Side-chain changes in a minibinder against a Streptomyces LysR substrate-binding domain

The target is a LysR substrate-binding domain-containing protein from Streptomyces, possibly a single domain of it.

Target sequence: MSRGSDSLVAVVPPDSHLAVLDEVTWTELSLEPFVALQPGIGVRRLTDFGCASAGAAPHAVVTARGVATVAGLVAAGIGVSAVPQAVRPLIGFQPLPVRALVEPTVTREICLLGRDSPPPAAQAFRRAVAEAFA

Starting minibinder: SKKEEERKEKLFKLLTKLGAKYAKEMAKEYKRLAPKSKSDITLEELMNIVLIVGDQFIDIIEDGNIKSEKELEKEVKEEMDTLMKMLRKVLS

Predicted complex (target, then binder):
Amino acid sequence: MSRGSDSLVAVVPPDSHLAVLDEVTWTELSLEPFVALQPGIGVRRLTDFGCASAGAAPHAVVTARGVATVAGLVAAGIGVSAVPQAVRPLIGFQPLPVRALVEPTVTREICLLGRDSPPPAAQAFRRAVAEAFA
Amino acid sequence: SKKEEERKEKLFKLLTKLGAKYAKEMAKEYKRLAPKSKSDITLEELMNIVLIVGDQFIDIIEDGNIKSEKELEKEVKEEMDTLMKMLRKVLS
Repeated sequence: MSRGSDSLVAVVPPDSHLAVLDEVTWTELSLEPFVALQPGIGVRRLTDFGCASAGAAPHAVVTARGVATVAGLVAAGIGVSAVPQAVRPLIGFQPLPVRALVEPTVTREICLLGRDSPPPAAQAFRRAVAEAFA
Repeated sequence: SKKEEERKEKLFKLLTKLGAKYAKEMAKEYKRLAPKSKSDITLEELMNIVLIVGDQFIDIIEDGNIKSEKELEKEVKEEMDTLMKMLRKVLS
């Protein structure tokens, strides 16, 4: 059974003072207006973990339901955020800086089909998407 | 409760239909634009991003934060439209 992993990375507006850094800490990220993901989703739990590990709480100015909306809001200058590195190909080539997010590095485990007994709904959804891309 | 589980099952079936629809649109747009683009984004990378978006909606349904098919259709459309705009910009 194959496993993948994915790090959370900082996304910041191009004119952010964070954009000049090679790496961004969770503490630094938490001091900025933050574009948050809705509570209860996996990526949100990981961003909460990163902030809590740094002893910080983000100043959420807006809550979005998904990573594409988060990226769009950051690009519009609403604030900063954290997203899985896997989305970088759609955001890292636009004028939207992406930076390593450290202290700590937070990873999202990507499991392939057949691991951890994913819910039947997740299996059906993933199969349908894979078929559409085939 | 049995009513809550039936509601979630209905929403998951709708999500699967919406996922298939938008994934086909995304794959089609990628195939149309990618040969002319200098971007190195792959079809597999795009598929994985669509899966990340879908996993977020699976979590939202499980948590009870979307209760109607109308709400789910609206929210999925908004997110997928944003993703499509990003794809077109990357591949332009």

All structures and binding outcomes described here are predicted by computation, and none comes from an experiment.

The first mutant carries D59N and V90I. In the binder, D59 in helix 2 lies against target I41 and hydrogen-bonds to the backbone of target G42, while V90 in helix 3 meets target L90. This is expected to be a much weaker binder, and the starting design remains the current lead. The isoleucine adds target F93, but the asparagine only grazes the target. Losing the aspartate's hydrogen bond may matter, although the two changes cannot be separated.

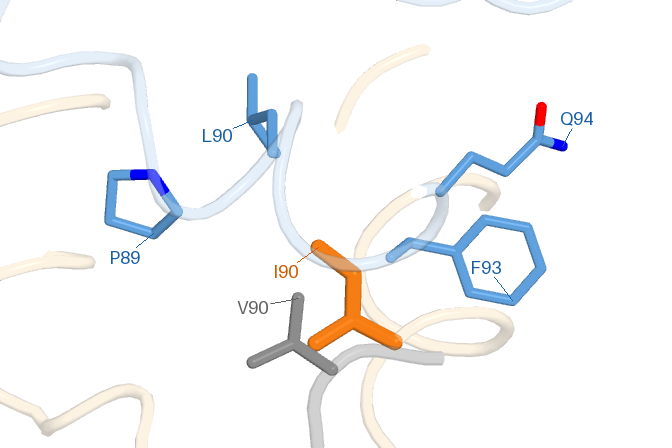
V90I beside target L90 and F93, with the old side chain gray, the new one orange and target residues blue. Only one of the repeated predictions is pictured each time, with dashes for its possible hydrogen bonds; the text goes by what most predictions agree on, which may be fewer bonds.

Next come I52D, N65D and E75W. Binder I52 rests on target V87 and R108, loop residue N65 skims target Q38, P39 and R65, and E75 forms a salt bridge with that R65. Together the changes are expected to hurt. D52 pairs with target R108 and D65 hydrogen-bonds to target Q38, but these gains apparently fail to repay the lost nonpolar contact with V87 and the charge pair that tryptophan cannot make.

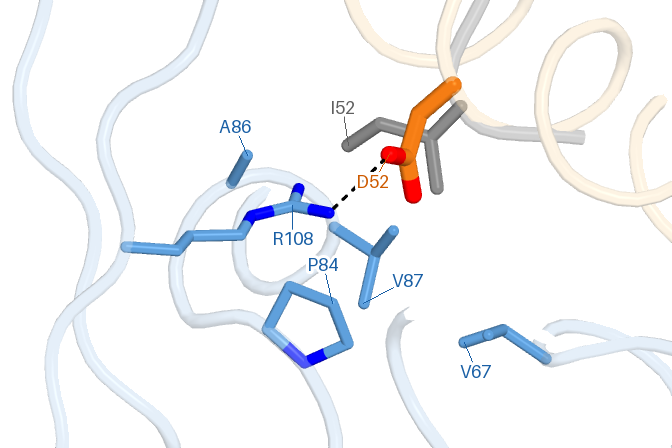
I52D among target V67, P84, A86, V87 and R108.

I41L alters a binder loop residue lying on target P89 and L90, and D63N one at the fringe of target G40. The mutant is expected to be a stronger binder and becomes the current lead. L41 makes only light contact, whereas N63 hydrogen-bonds to the backbone of G40. An amide can donate a hydrogen bond where a carboxylate cannot, which may explain the gain.

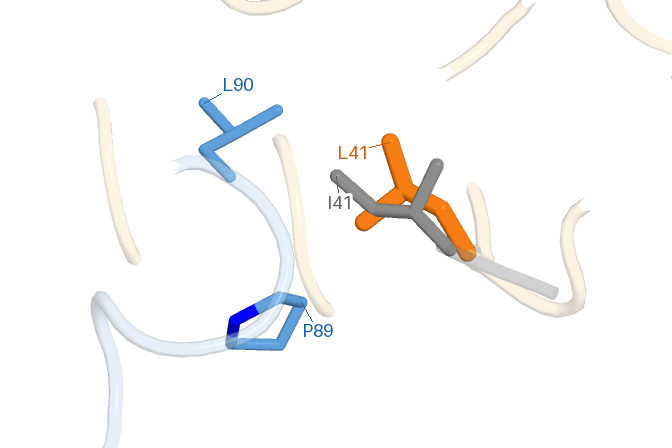
I41L next to target P89 and L90.

E45L, E75D and E79S replace three binder glutamates. E45 brushes target P89, E75 lies along target R65, and E79 hydrogen-bonds to the backbone of target V67, A68 and T69 and to the T69 side chain. A much weaker binder is expected. L45 finds target A86 and D75 pairs with R65, but S79 has no lasting contact. Serine is probably too short to reach the backbone groups that held the glutamate.

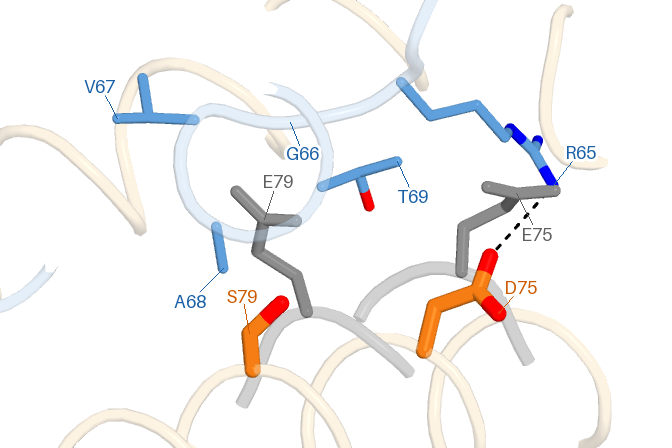
E79S and E75D opposite target R65 through T69.

The following mutant combines A23S, D59S and N65G. Binder A23 in helix 1 faces target V129 and F133, D59 bonds to target G42, and the backbone of N65 bonds to target R65. The set is expected to hurt. S23 and G65 preserve their contacts, while S59 still touches target I41 but gives up G42. That lost bond and a hydroxyl placed against a nonpolar surface are both plausible costs.

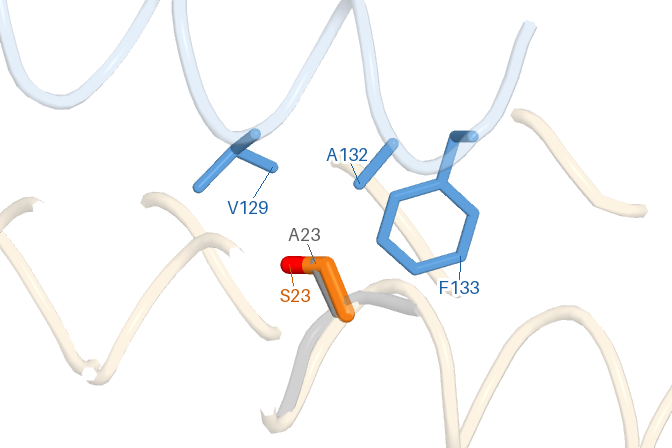
A23S facing target V129, A132 and F133.

L15R and M26E both fall in binder helix 1, where L15 contacts target F125 and M26 lies at the edge of target F133. They are expected to hurt greatly, and the mutant cannot be placed reliably on the target. Charged groups are costly to bury, so they probably suit these aromatic surroundings poorly.

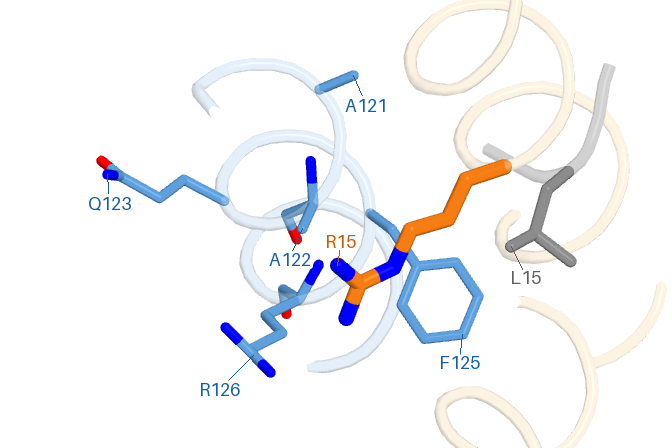
L15R, overlaid on the earlier design's pose, near target A121, A122, F125 and R126.

With I49T, I60L and E75D, the binder changes where it meets target V87 and L90 (I49), target I41 and R65 (I60), and R65 again (E75). This mutant is expected to be a stronger binder, so all three changes pass into the current lead. T49 retains its partners, L60 also reaches target Q38, and D75 forms a salt bridge with R65. A better fit around that arginine is a reasonable inference, though no change is tested alone. The result also suggests that E75D was not the problem when it accompanied E79S.

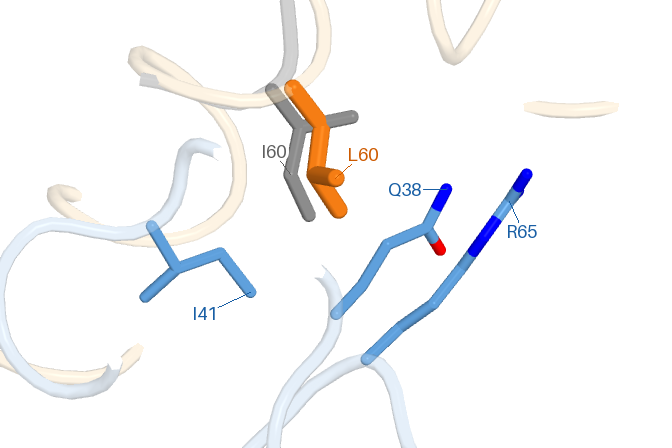
I60L with target Q38, I41 and R65.

L41F, Q56E, L60M and E79Q are made together. Binder L41 touches target P89, Q56 lies over target I41, G66 and V67 and bonds to the V67 backbone, L60 spans target Q38, I41 and R65, and E79 holds target V67 to T69. The combination is expected to hurt badly. F41 adds target L90 and E56 turns toward target G42 and R108, but M60 keeps only I41 and Q79 loses its bond to V67. Backbone NH groups need acceptors, and glutamine has only one oxygen to offer, which may be part of the cost.

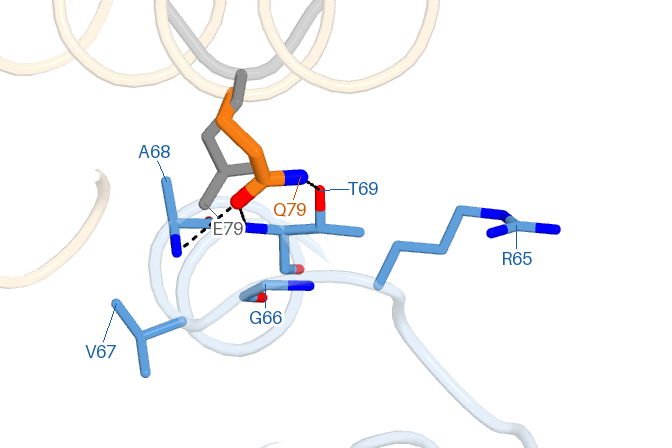
E79Q beside target G66, V67, A68 and T69.

Another mutant brings A27T, L60R and N65E. Binder A27 sits against target F133, while L60 and N65 both contact target Q38 and R65. It is expected to be a far weaker binder. T27 makes only slight contact, E65 trades its bond to R65 for one to Q38, and R60 puts a positive charge close to R65. Repulsion there may unsettle the region, since binder Q56 also leaves target G66 and V67.

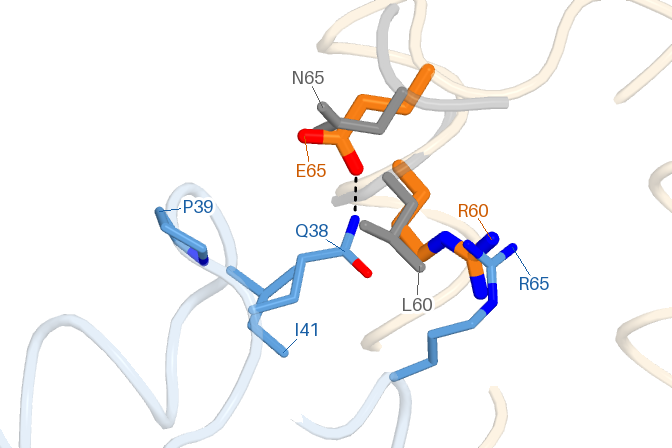
L60R and N65E near target Q38, P39, I41 and R65.

A23D, A27E, L43I and I58G involve three binder residues that touch target F133 and a fourth, I58, that touches target A122. The changes are expected to hurt severely, and no dependable complex emerges. Two carboxylates now occupy small nonpolar sites facing a phenylalanine, and glycine may also destabilize helix 2.

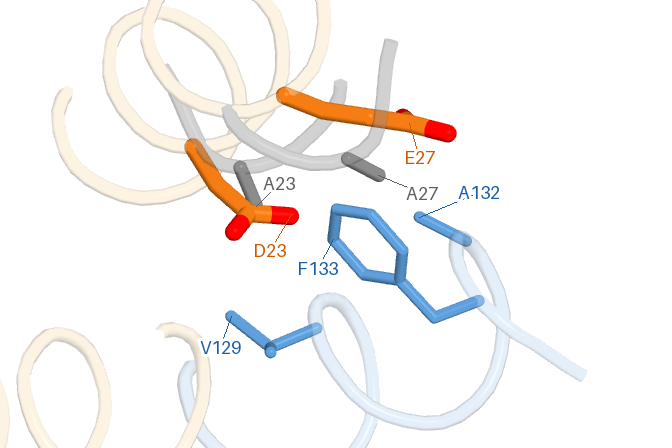
A23D and A27E against target V129, A132 and F133.

In the E44R, L60K, D75S and E79Y mutant, the binder residues replaced are E44, paired with target R3, L60 and D75, both at target R65, and E79, bonded to target V67 through T69. It is expected to be a much weaker binder, with its position on the target left uncertain. Removing three acids and adding two bases probably clashes with the target's arginines, and tyrosine is unlikely to reproduce the bonds of E79.

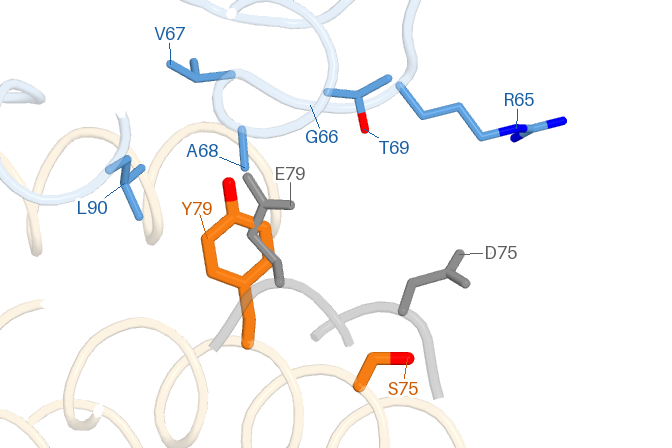
E79Y and D75S near target R65 through T69 and L90.

Q56S, L83M and V90F come next. Binder Q56 contacts target I41, G66 and V67, L83 contacts target A68 and L90, and V90 contacts target L90 and F93. Here a far weaker binder is expected. S56 keeps only I41, M83 keeps both partners, and F90 touches F93 but leaves L90. The ring may be too bulky for this site, though the contacts do not identify a single cause.

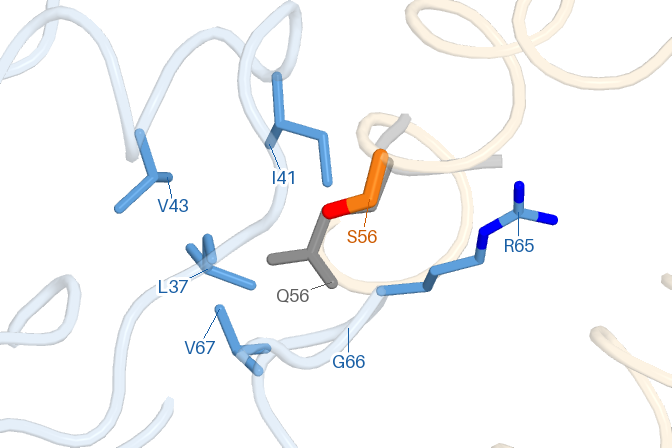
Q56S among target L37, I41, V43, G66 and V67.

T16V and E45A change binder residues that lie on target F125 and P89, respectively. They are expected neither to help nor to hurt appreciably, and are not carried forward. V16 adds target A124 and A45 still meets P89, suggesting that neither the hydroxyl nor the carboxylate contributes much.

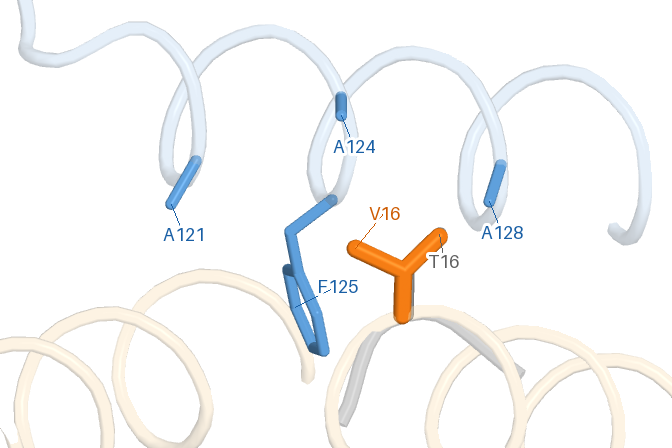
T16V beside target A121, A124, F125 and A128.

The next changes are I52L, E79L and K89L. Binder I52 nestles among target P84, V87 and R108, E79 bonds to target V67 through T69, and K89 has no persistent partner. The result is expected to be a much weaker binder. L52 gains target V67 and A86, and L89 reaches target F93, but L79 merely brushes target A68. Extra nonpolar contact seemingly cannot replace the glutamate's hydrogen bonds.

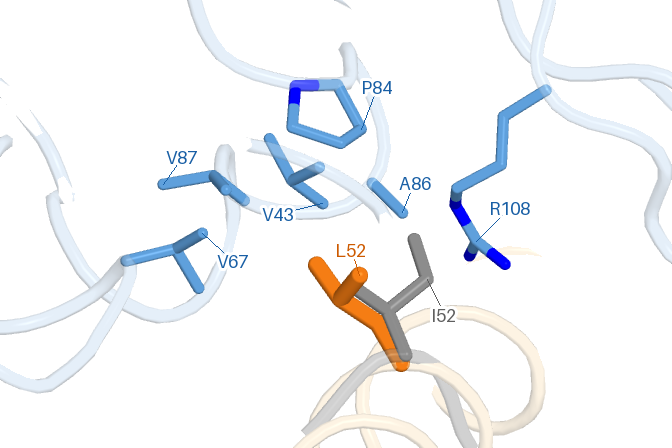
I52L surrounded by target V67, P84, A86, V87 and R108.

N65H and D75R replace two binder partners of target R65, one making a backbone hydrogen bond and the other a salt bridge. The pair is expected to hurt. H65 makes only glancing contacts, and R75 bonds to target Q38 but brings like charge close to R65. Binder E78 now pairs with that arginine while L60 and E71 lose it, consistent with repulsion rearranging the site.

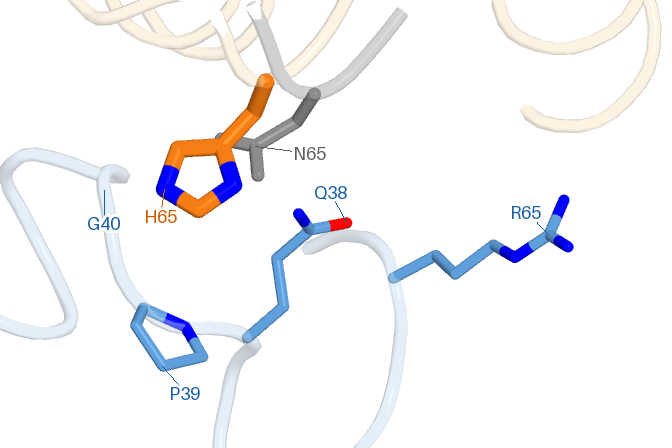
N65H near target Q38, P39, G40 and R65.

D40P, M47E, L51V and Q56A form the next set. Binder D40 is a loop residue without steady target contact, M47 touches target A130 and F133, L51 touches target R126 and V129, and Q56 bonds to target V67. These changes are expected to help, and the mutant becomes the current lead. P40 stays clear of the target, E47 keeps both partners, V51 keeps only R126, and A56 keeps only target I41. Binder I52 now reaches V67, and M86 reaches target L90 and Q94. Smaller side chains may let the helices settle differently, and proline may stiffen the loop, but the contacts do not fully explain the gain. The Q56 hydrogen bond appears dispensable, so its loss alone is unlikely to explain the earlier Q56S mutant.

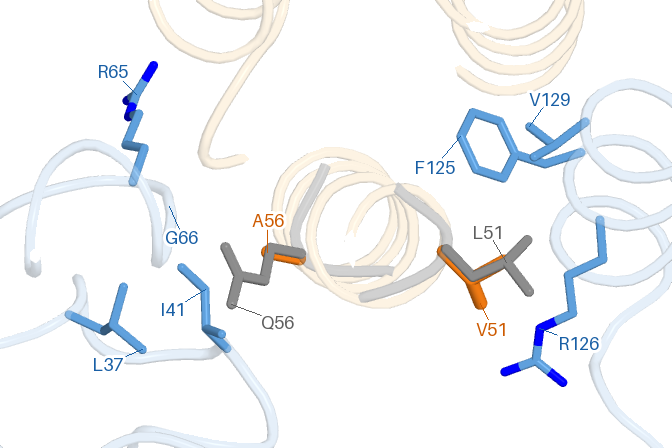
Q56A and L51V with target I41, R65, G66, F125, R126 and V129.

A56R, D59Y and L60F alter three binder residues gathered around target I41, of which D59 also bonds to target G42. The mutant is expected to be a far weaker binder, and its docking cannot be predicted with confidence. Three larger side chains probably overcrowd this part of the interface.

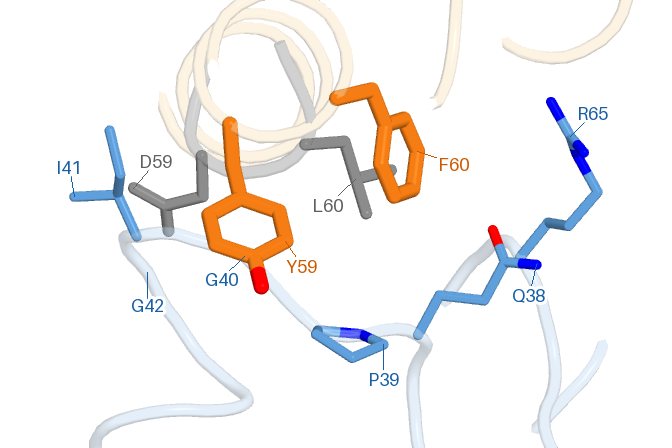
D59Y and L60F opposite target Q38 through G42 and R65.

E47P, V50A, I58V and V90L affect binder contacts with target A130 and F133 (E47), V129 and F133 (V50), A122 (I58), and L90 and F93 (V90). They are expected to hurt greatly and are not kept. V58 and L90 of the binder retain their partners, but P47 loses A130 and A50 loses F133. Thinner coverage of this nonpolar patch and a proline in helix 2 are likely liabilities.

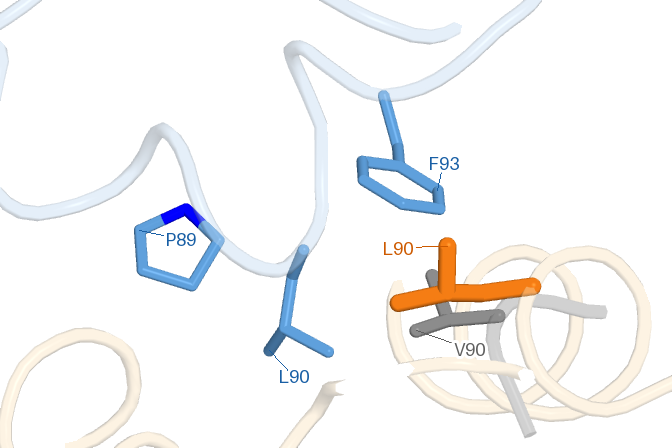
V90L next to target P89, L90 and F93.

The best design overall carries D40P, I41L, M47E, I49T, L51V, Q56A, I60L, D63N and E75D. It is expected to be a much stronger binder than the starting design, and its interface is predicted with confidence.

Final sequence: SKKEEERKEKLFKLLTKLGAKYAKEMAKEYKRLAPKSKSPLTLEELENTVVIVGDAFIDLIENGNIKSEKELEKDVKEEMDTLMKMLRKVLS

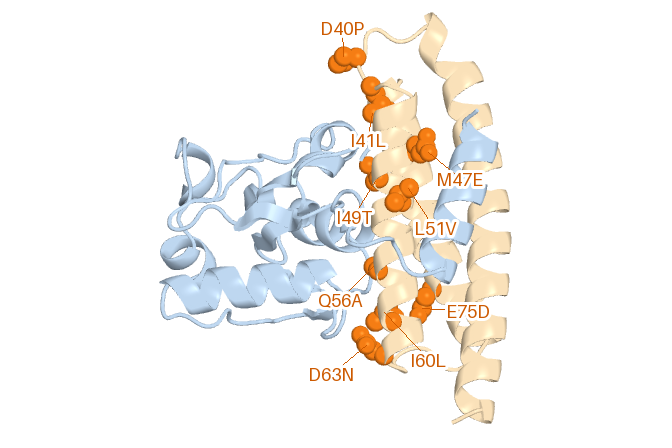
The final complex, with the target pale blue, the binder pale orange and side chains that differ from the start as orange spheres.

The predictions favor nonpolar coverage of target F125, V129 and F133, supplied by binder L15, the small A23 and A27, and L43, L46 and V50. A second nonpolar patch, at target V87, L90 and F93, is met by binder T49, I52, M86, L87 and V90. Every mutant that enlarges V90 fares much worse, though always alongside other changes. Around target I41, the favored binder residues are alanine at 56 and leucine at 60.

The favored polar contacts are binder E79 against the target's V67 to T69 backbone, D59 at target G42 and N63 at target G40, with acids at binder 71 and 75 for target R65 and at 55 for target R126. The predictions disfavor replacing E79 or D59, putting positive charge near target R65, adding charge to the binding face of helix 1, and crowding target I41 with large side chains.